# An antibody Fv interface with a YlxP-like protein

## The starting interface

The starting design is an antibody Fv modelled against the helices and neighboring strands of a YlxP-like protein from Bacillales. Every structure and outcome described here is computed rather than measured.

Target: MIVYAEVEFIISDSHSLKEKRAVLQRMITRTKQKFNVSVAEIDHQNVWQRTRIALVCVSSSKMSAEREINHALHFLKSNPSWEQLEVWTDYL

Starting design: VH: QVQLVQSGAEVKKPGASVKVSCKGSGYTFTEYVIHWVRQAPGQRLEWIGEIYPEFGSARYNQKFKGRVTLTVDISASTAYMELSSLRSEDTAVYYCARSDDDYTPGGIWGQGTLVTVSS VL: DVVMTQSPLSLPVTPGEPASISCRSSQSLSKSEIFTYLNWYLQKPGQSPQLLIYGAYFRDSGVPDRFSGSGSGTDFTLKISRVEAEDVGVYYCMQDLQPPYTFGQGTKVEIK

Folding the sequences together gives this model.
């Protein structure tokens, strides 16, 4: 089973592209370290206050893949430096 | 082994300020958001705000904006909540709480700190 | 603010019997088909709250499988398949979709 998610954030405290990328890179790196997911920014790479992140998890069970993506999404959302806008999910 | 240990009970007069500490141990302090929640006697839990130690960024319940300040001391692995201009209705147990390994707020809680505001 | 409403507010139970607690939110807590920002906590007498269920369905680590969560959108249920004496306390639902994060009124579960 493959679960795919996309999530958008607004980074309201960003004052430069460098500042945005520092927050984003740290959160992506920690997500890869903590969870069995592949994760990357897929849109808004050159926008200071916005990012779109994609995540994917593969598991032998639907519940395990859903749980792992749920953990990763909750971790990403937990950061007060940004505000979640959209979440979109699918099974592949 | 993961623990949040809070400072002791406080008695304050209206108009004063209180600063409650929350020391984390058994984990990497900077990796988790710390939430602050209070519970007045016989009342529901009420979220005050959150702080992410890695960036020092905080978010507040607007009900408390202007009166509450959340800070951290990373070298001491300690979070602080300061509430100013105290009123009798601020009498409550104040909790700090950290996400669990599932990254949901309030997986690990401090023991609570009773703050009594008496005239 | 998202308003969270629980029922019943008091729930006397006999050990070994099932229990069910309802929680409603003033707006949908489901951002997608899979992910719902609804959590359940238990506060045992004289203790700090403890997390039971997150994402409406998932048990936190160490939580017995007699606890289960269900629901979507605005309507959610916590079930205890067989109540034990250690399950007494006040149960709270909580939304973590958007700040300020808000809790229900609580449901006091007691052995009768």
């Amino acid at each position: 089973m493959i679960v795919y998610a996309e999530v958008e954030f607004i980074i309201s405290d960003s004052h430069s592209l460098k500042e945005k990328r520092a927050v984003l890179q740290r959160m992506i790196t920690r997500t890869k370290q903590k969870f069995n997911v592949s994760v990357a920014e897929i849109d808004h790479q050159n926008v200071w206050q916005r990012t779109r992140i994609a995540l994917v998890c593969v598991s032998s069970s639907k519940m395990s893949a859903e749980r792992e993506i749920n953990h990763a999404l909750h971790f990403l959302k937990s950061n007060p430096s940004w505000e979640q806008l959209e979440v979109w999910t699918d099974y592949l | 082994q993961v623990q949040l240990v809070q400072s002791g009970a406080e008695v304050k007069k209206p108009g004063a300020s209180v600063k409650v500490s929350c020391k984390g141990s058994g984990y990497t302090f900077t990796e988790y958001v710390i939430h602050w929640v209070r519970q007045a006697p016989g009342q529901r839990l009420e979220w005050i705000g959150e702080i992410y130690p890695e960036f020092g960024s905080a978010r507040y319940n607007q009900k408390f904006k202007g009166r509450v300040t959340l800070t951290v001391d990373i070298s001491a692995s300690t979070a602080y909540m300061e509430l100013s201009s105290l009123r009798s209705e601020d009498t409550a147990v104040y909790y700090c709480a950290r996400s669990d390994d599932d990254y949901t707020p309030g997986g690990i809680w401090g023991q609570g700190t009773l703050v009594t505001v008496s005239s | 603010d998202v308003v969270m409403t629980q029922s019943p507010l008091s729930l006397p139970v006999t050990p070994g019997e099932p229990a069910s607690i309802s929680c409603r939110s003033s707006q949908s807590l489901s951002k997608s088909e899979i992910f719902t920002y609804l959590n359940w906590y238990l506060q045992k007498p004289g203790q700090s709250p403890q997390l039971l269920i997150y994402g409406a369905y998932f048990r936190d680590s160490g939580v017995p499988d007699r606890f289960s969560g269900s629901g979507s959108g605005t309507d959610f249920t916590l079930k205890i398949s067989r109540v034990e004496a250690e399950d007494v306390g006040v149960y709270y639902c909580m939304q973590d979709l958007q700040p300020p994060y808000t809790f229900g009124q609580g449901t006091k579960v007691e052995i009768k």

Binder residues are prefixed HC (heavy chain) or LC (light chain), and unprefixed residues belong to the target. Numbering is sequential along each chain and follows no antibody scheme.

HC E31 and HC E54 form salt bridges with a basic helix carrying R26, R30 and K34. CDR-H2 covers the loop around P80, while HC Y103 in CDR-H3 rests against K34, target F35, H74 and F75. The light chain follows the helix bearing N70 and K77, with CDR-L1 reaching the strand residues V87, T89 and Y91. Each variant is made from and compared with the incumbent, the best design so far.

## The P80 loop and flanking helices

Variant 1 combines HC E50Y, LC F58P and LC Y101N. In the incumbent, HC E50 (CDR-H2) touches P80, LC F58 (CDR-L2) lies across M63, E66, R67 and N70, and LC Y101 (CDR-L3) hydrogen-bonds to K77. With these swaps in place, predicted binding is far weaker. No reliable pose emerges. Removing a broad aromatic contact and a hydrogen-bonding group could both matter, but their effects cannot be separated.

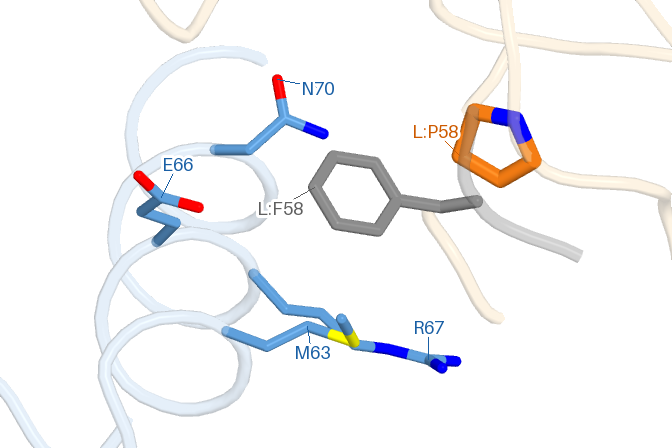
LC F58P is shown with the old side chain gray, the new one orange, and target M63, E66, R67 and N70 blue. Only one of the repeated predictions is pictured each time, with dashes for its possible hydrogen bonds; some don't hold up in repeat predictions, and the text doesn't count them.

Variant 2 carries HC F55H and HC S57N in CDR-H2, plus HC Y103W. The phenylalanine contacts V23 and R26, the serine bonds to S81, and the tyrosine bonds to K34 amid the target's aromatic cluster. With these swaps introduced, computed affinity falls sharply. The binder's placement becomes uncertain, so contacts cannot explain the loss.

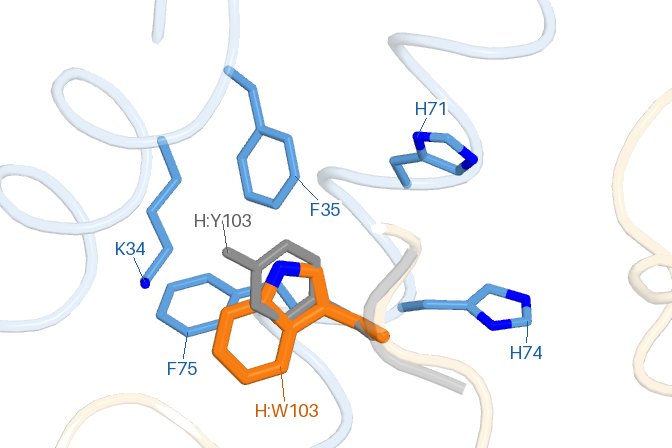
HC Y103W is shown beside K34, target F35, H71, H74 and F75.

Variant 3 makes the single CDR-H3 swap HC S99Q, at a serine with no consistent target contact. All told, this variant is predicted to bind far more strongly, and it becomes the incumbent. The glutamine hydrogen-bonds to S78, probably because its longer side chain spans a gap that serine cannot. Elsewhere, LC I34 gains a backbone bond to N70, while some heavy-chain packing against V23, M27 and R30 disappears.

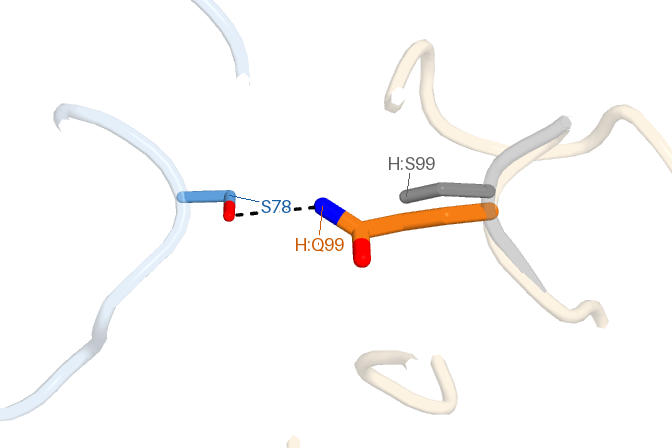
HC S99Q is shown with S78.

## The strands and the basic helix

Variant 4 introduces LC I34T in CDR-L1, where isoleucine contacts E66 and T89 and bonds through its backbone to N70. If this swap goes ahead, the incumbent is predicted to remain the better binder. Threonine keeps the E66 contact and bonds to Y91 but gives up T89 and N70, and LC F35 loses V87. The new polar contact apparently cannot replace the fit of a larger hydrophobic side chain.

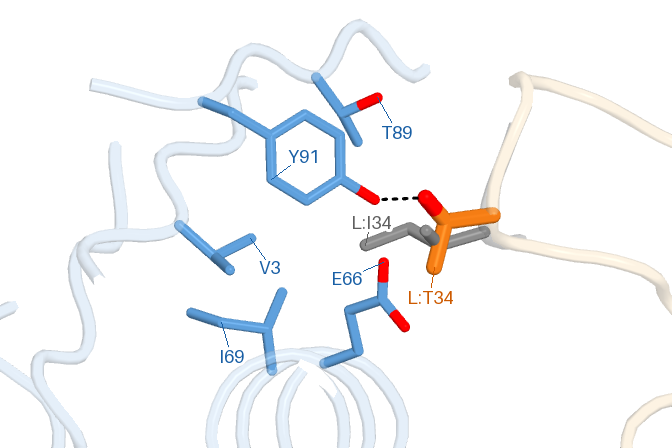
LC I34T is shown among V3, E66, I69, T89 and Y91.

Variant 5 applies HC E54R to the CDR-H2 glutamate that pairs with R26 and R30. This swap is expected to weaken binding greatly. The arginine finds no lasting contact and the pose shifts. The likely cause is charge reversal, which removes the salt bridges and presents a positive group to a positive surface.

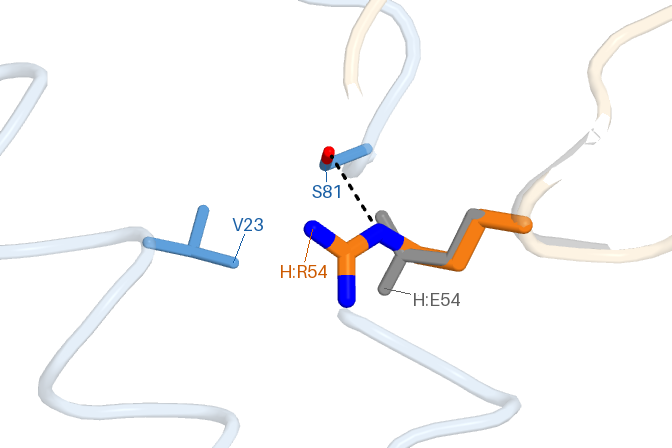
HC E54R is shown with V23 and S81, with the old binder superimposed on the new pose.

## S78 and the aromatic cluster

Variant 6 joins HC V33Y in CDR-H1 with HC Q99I and HC Y103I. The valine touches S78, the glutamine bonds to it, and the tyrosine engages K34 and the aromatic cluster. With these swaps in place, modelled binding is much weaker. The complex has no dependable pose, although isoleucine's inability to make either side-chain hydrogen bond plausibly contributes.

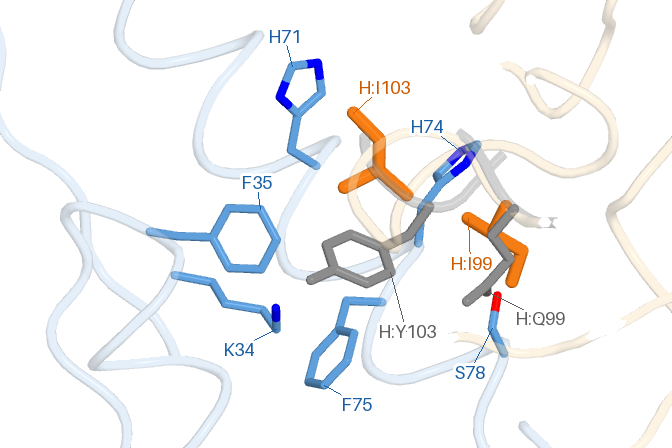
HC Y103I and HC Q99I are shown with K34, target F35, H71, H74, F75 and S78.

## CDR-H2 and the light-chain contacts

Variant 7 pairs HC S57A with LC F35Y in CDR-L1. The serine bonds to S81, and the phenylalanine nestles among A5, I69, N70, L73, V87 and T89. With both introduced, predicted affinity rises, and they join HC S99Q in the incumbent. HC A57 rests on P80, and HC F55 regains V23. LC Y35 retains N70, L73 and V87 and bonds to the backbone of L73 and H74, though LC Y37 loses H74. The added hydroxyl may help by giving the ring a polar anchor, but neither swap is tested alone.

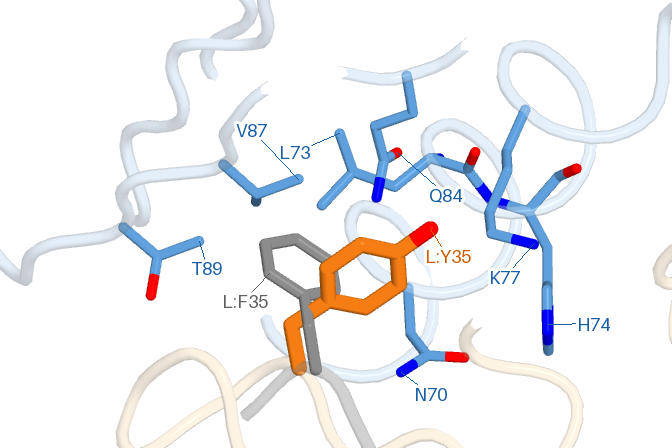
LC F35Y is shown with N70, L73, H74, K77, Q84, V87 and T89.

Variant 8 comprises HC F55M, HC R59L and LC G55H. HC F55 contacts V23, R26, M27 and N79. HC R59, also in CDR-H2, touches P80, bonds to the backbone of N79 and W82, and pairs with E83. LC G55 in CDR-L2 has no regular partner. Overall, the variant is predicted to bind far more weakly. Its pose is unresolved, so the loss of arginine's polar contacts is only a possible explanation.

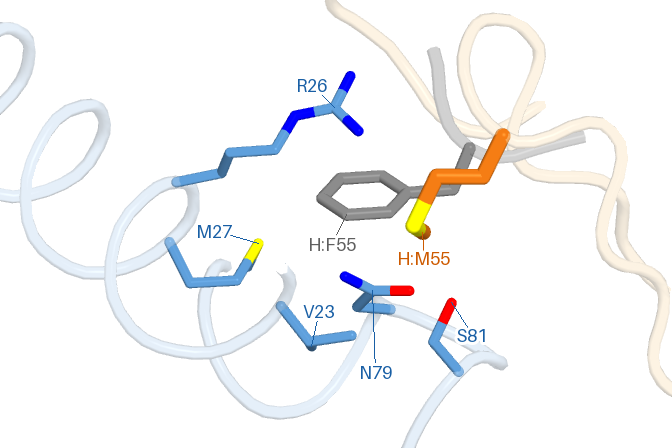
HC F55M is shown near V23, R26, M27, N79 and S81, with the variant superimposed on the earlier design's pose.

Variant 9 combines LC I34V with the reversion LC Y35F. The isoleucine contacts E66, I69, T89 and Y91, while the tyrosine bonds to the backbone of L73 and H74. If both swaps are made, the incumbent is expected to stay the stronger binder. Valine loses I69, phenylalanine trades the backbone bonds for packing against I69 and T89, and HC F55 loses V23. This fits a useful role for the hydroxyl, although the shorter valine may share responsibility.

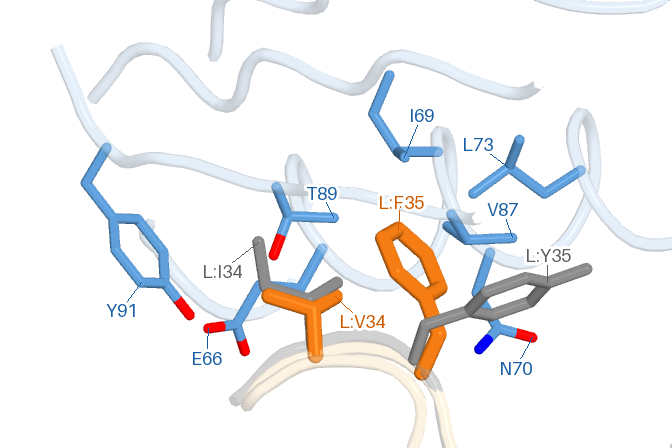
LC Y35F and LC I34V are shown with E66, I69, N70, L73, V87, T89 and Y91.

## The helical surface at K34 and H71

Variant 10 contains HC E31I in CDR-H1 and HC Y103A. The glutamate pairs with K34, while the tyrosine bonds to that lysine and contacts target F35 and F75. Together, the swaps are expected to weaken binding substantially. HC I31 touches R30, and HC A103 touches H74 and F75. LC Y37 regains H74 but loses its Q84 bond. A new salt bridge from HC D101 to K34 appears insufficient to replace the original K34 partners and the aromatic ring.

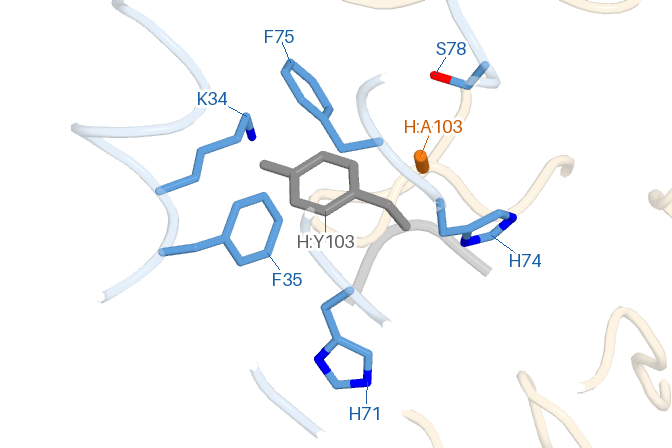
HC Y103A is shown with K34, target F35, H71, H74, F75 and S78.

Variant 11 brings together HC D102L in CDR-H3 and LC I34N. The aspartate lies against H71, and the isoleucine against E66, I69, T89 and Y91. With these swaps in place, predicted binding is far weaker. Leucine keeps H71 and adds a backbone bond to H74, but asparagine only grazes N70, T89 and Y91. Contacts with S78, N79 and Q84 are lost elsewhere. As with threonine, reduced hydrophobic packing at LC position 34 is a plausible contributor.

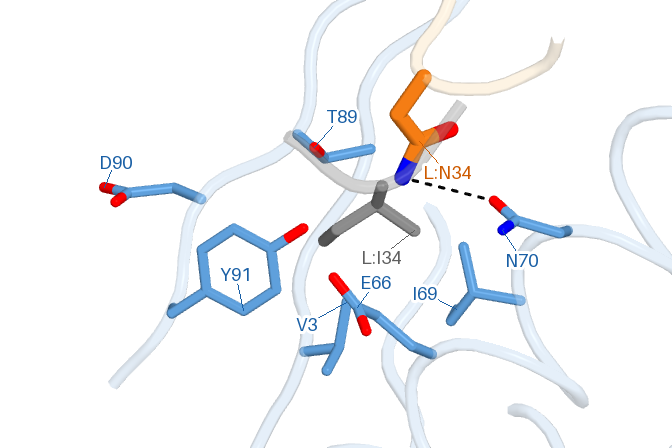
LC I34N is shown among V3, E66, I69, N70, T89, D90 and Y91.

## From K77 to T89

Variant 12 combines HC A58I in CDR-H2 with LC E33N and LC Y37Q in CDR-L1. The alanine brushes P80, the glutamate skims T89 and Y91, and the tyrosine contacts K77 and bonds to Q84. With these introduced, computed affinity rises, and all three swaps enter the incumbent. HC I58 remains marginal, LC N33 bonds to T89, and LC Q37 keeps K77. LC Y35 takes over the Q84 bond while losing N70, LC K31 bonds to the L85 backbone, and HC R59 loses its N79 bond. Rearranged hydrogen bonding along the strand may explain the gain, though no single swap can be credited.

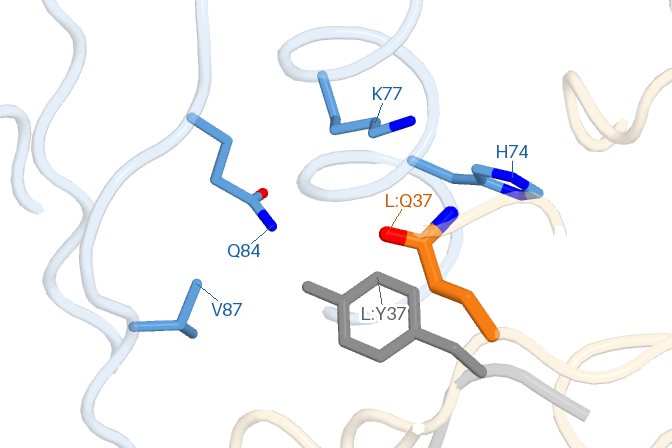
LC Y37Q is shown with H74, K77, Q84 and V87.

Variant 13 makes the swap HC E50N, where glutamate lies against P80. On balance, this variant is predicted to bind more weakly. Asparagine scarcely reaches the proline. HC R59 gains a bond to the P80 backbone, but the backbone bonds linking HC E54 to R26 and LC L97 to K77 disappear. The shorter, neutral side chain may seat the binder less well.

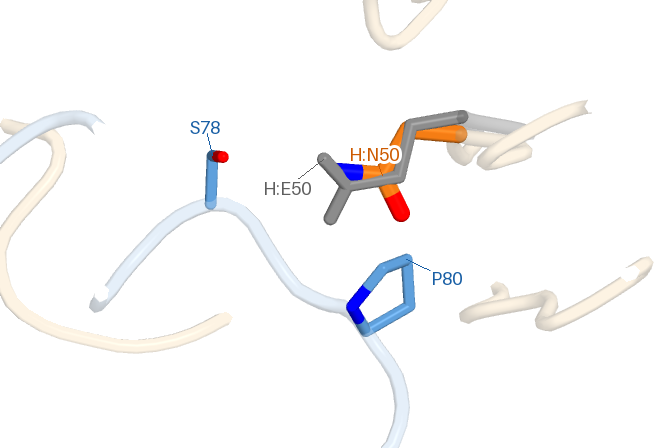
HC E50N is shown beside S78 and P80.

Variant 14 carries HC D102G and HC T104V in CDR-H3, with LC K31A in CDR-L1. The aspartate contacts H71, the threonine brushes H74, and the lysine touches V87 and bonds to the L85 backbone. If these swaps go ahead, the incumbent is predicted to be roughly matched, so it is retained. Glycine only skims H71 and H74, valine packs against H74, and alanine keeps V87. The L85 and Q84 bonds are lost, while LC S32 gains V87 and W88 and LC I34 gains Y91. Added packing may offset the lost bonds.

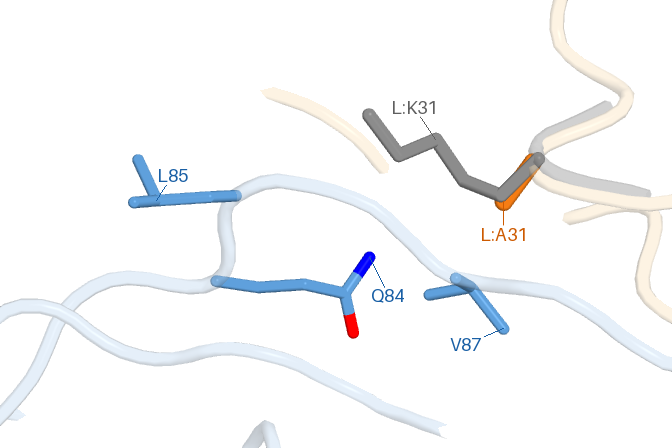
LC K31A is shown with Q84, L85 and V87.

## The patch around R30

Variant 15 pairs HC E31R with HC Y52R in CDR-H2. The glutamate forms a salt bridge with K34, and the tyrosine rests on N79 and P80. These swaps are expected to weaken binding severely. Both arginines lie near R30, and HC R31 also approaches K34. Contacts with N79 and backbone bonds to R26 and K77 are lost. Repulsion between like charges is the likely reason, consistent with HC E54R.

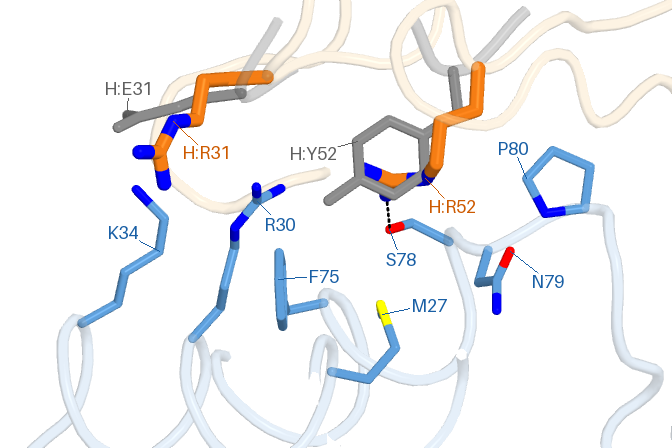
HC Y52R and HC E31R are shown with M27, R30, K34, F75, S78, N79 and P80.

## The whole interface

The best design is variant 12, which is predicted to bind far more strongly than the start. It carries HC S57A, HC A58I, HC S99Q, LC E33N, LC F35Y and LC Y37Q.

Final design: VH: QVQLVQSGAEVKKPGASVKVSCKGSGYTFTEYVIHWVRQAPGQRLEWIGEIYPEFGAIRYNQKFKGRVTLTVDISASTAYMELSSLRSEDTAVYYCARQDDDYTPGGIWGQGTLVTVSS VL: DVVMTQSPLSLPVTPGEPASISCRSSQSLSKSNIYTQLNWYLQKPGQSPQLLIYGAYFRDSGVPDRFSGSGSGTDFTLKISRVEAEDVGVYYCMQDLQPPYTFGQGTKVEIK

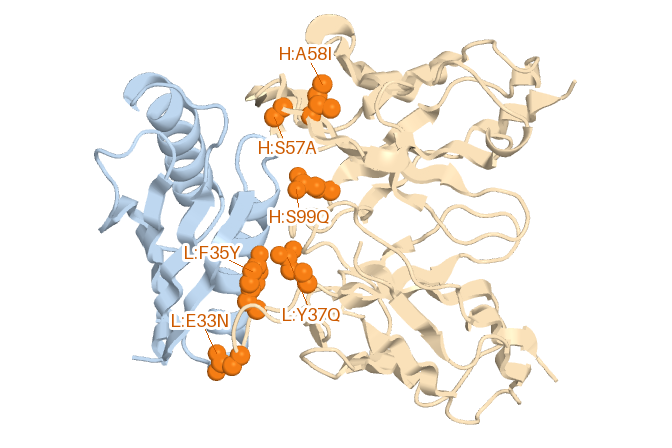
The final complex is shown with the target pale blue, the binder pale orange, and side chains that differ from the start as orange spheres.

The predictions most clearly favor four residues tested by single swaps: HC Q99 to reach and hydrogen-bond to S78, acidic HC E54 facing R26 and R30, HC E50 against P80, and hydrophobic LC I34 between E66 and T89.

Less directly, the combined swaps favor an acid at HC 31 and tyrosine at HC 103 around K34, tyrosine at LC 35 between helix and strand, and neutral amides at LC 33 and LC 37. They also support keeping the aromatics HC Y52, HC F55, LC F58 and LC Y101, along with HC R59 at the P80 loop. HC 102, HC 104 and LC 31 tolerate at least one joint change.

The predictions disfavor positive charge facing the basic helix, smaller or polar side chains at LC 34, and replacing several established aromatic and hydrogen-bonding anchors at once.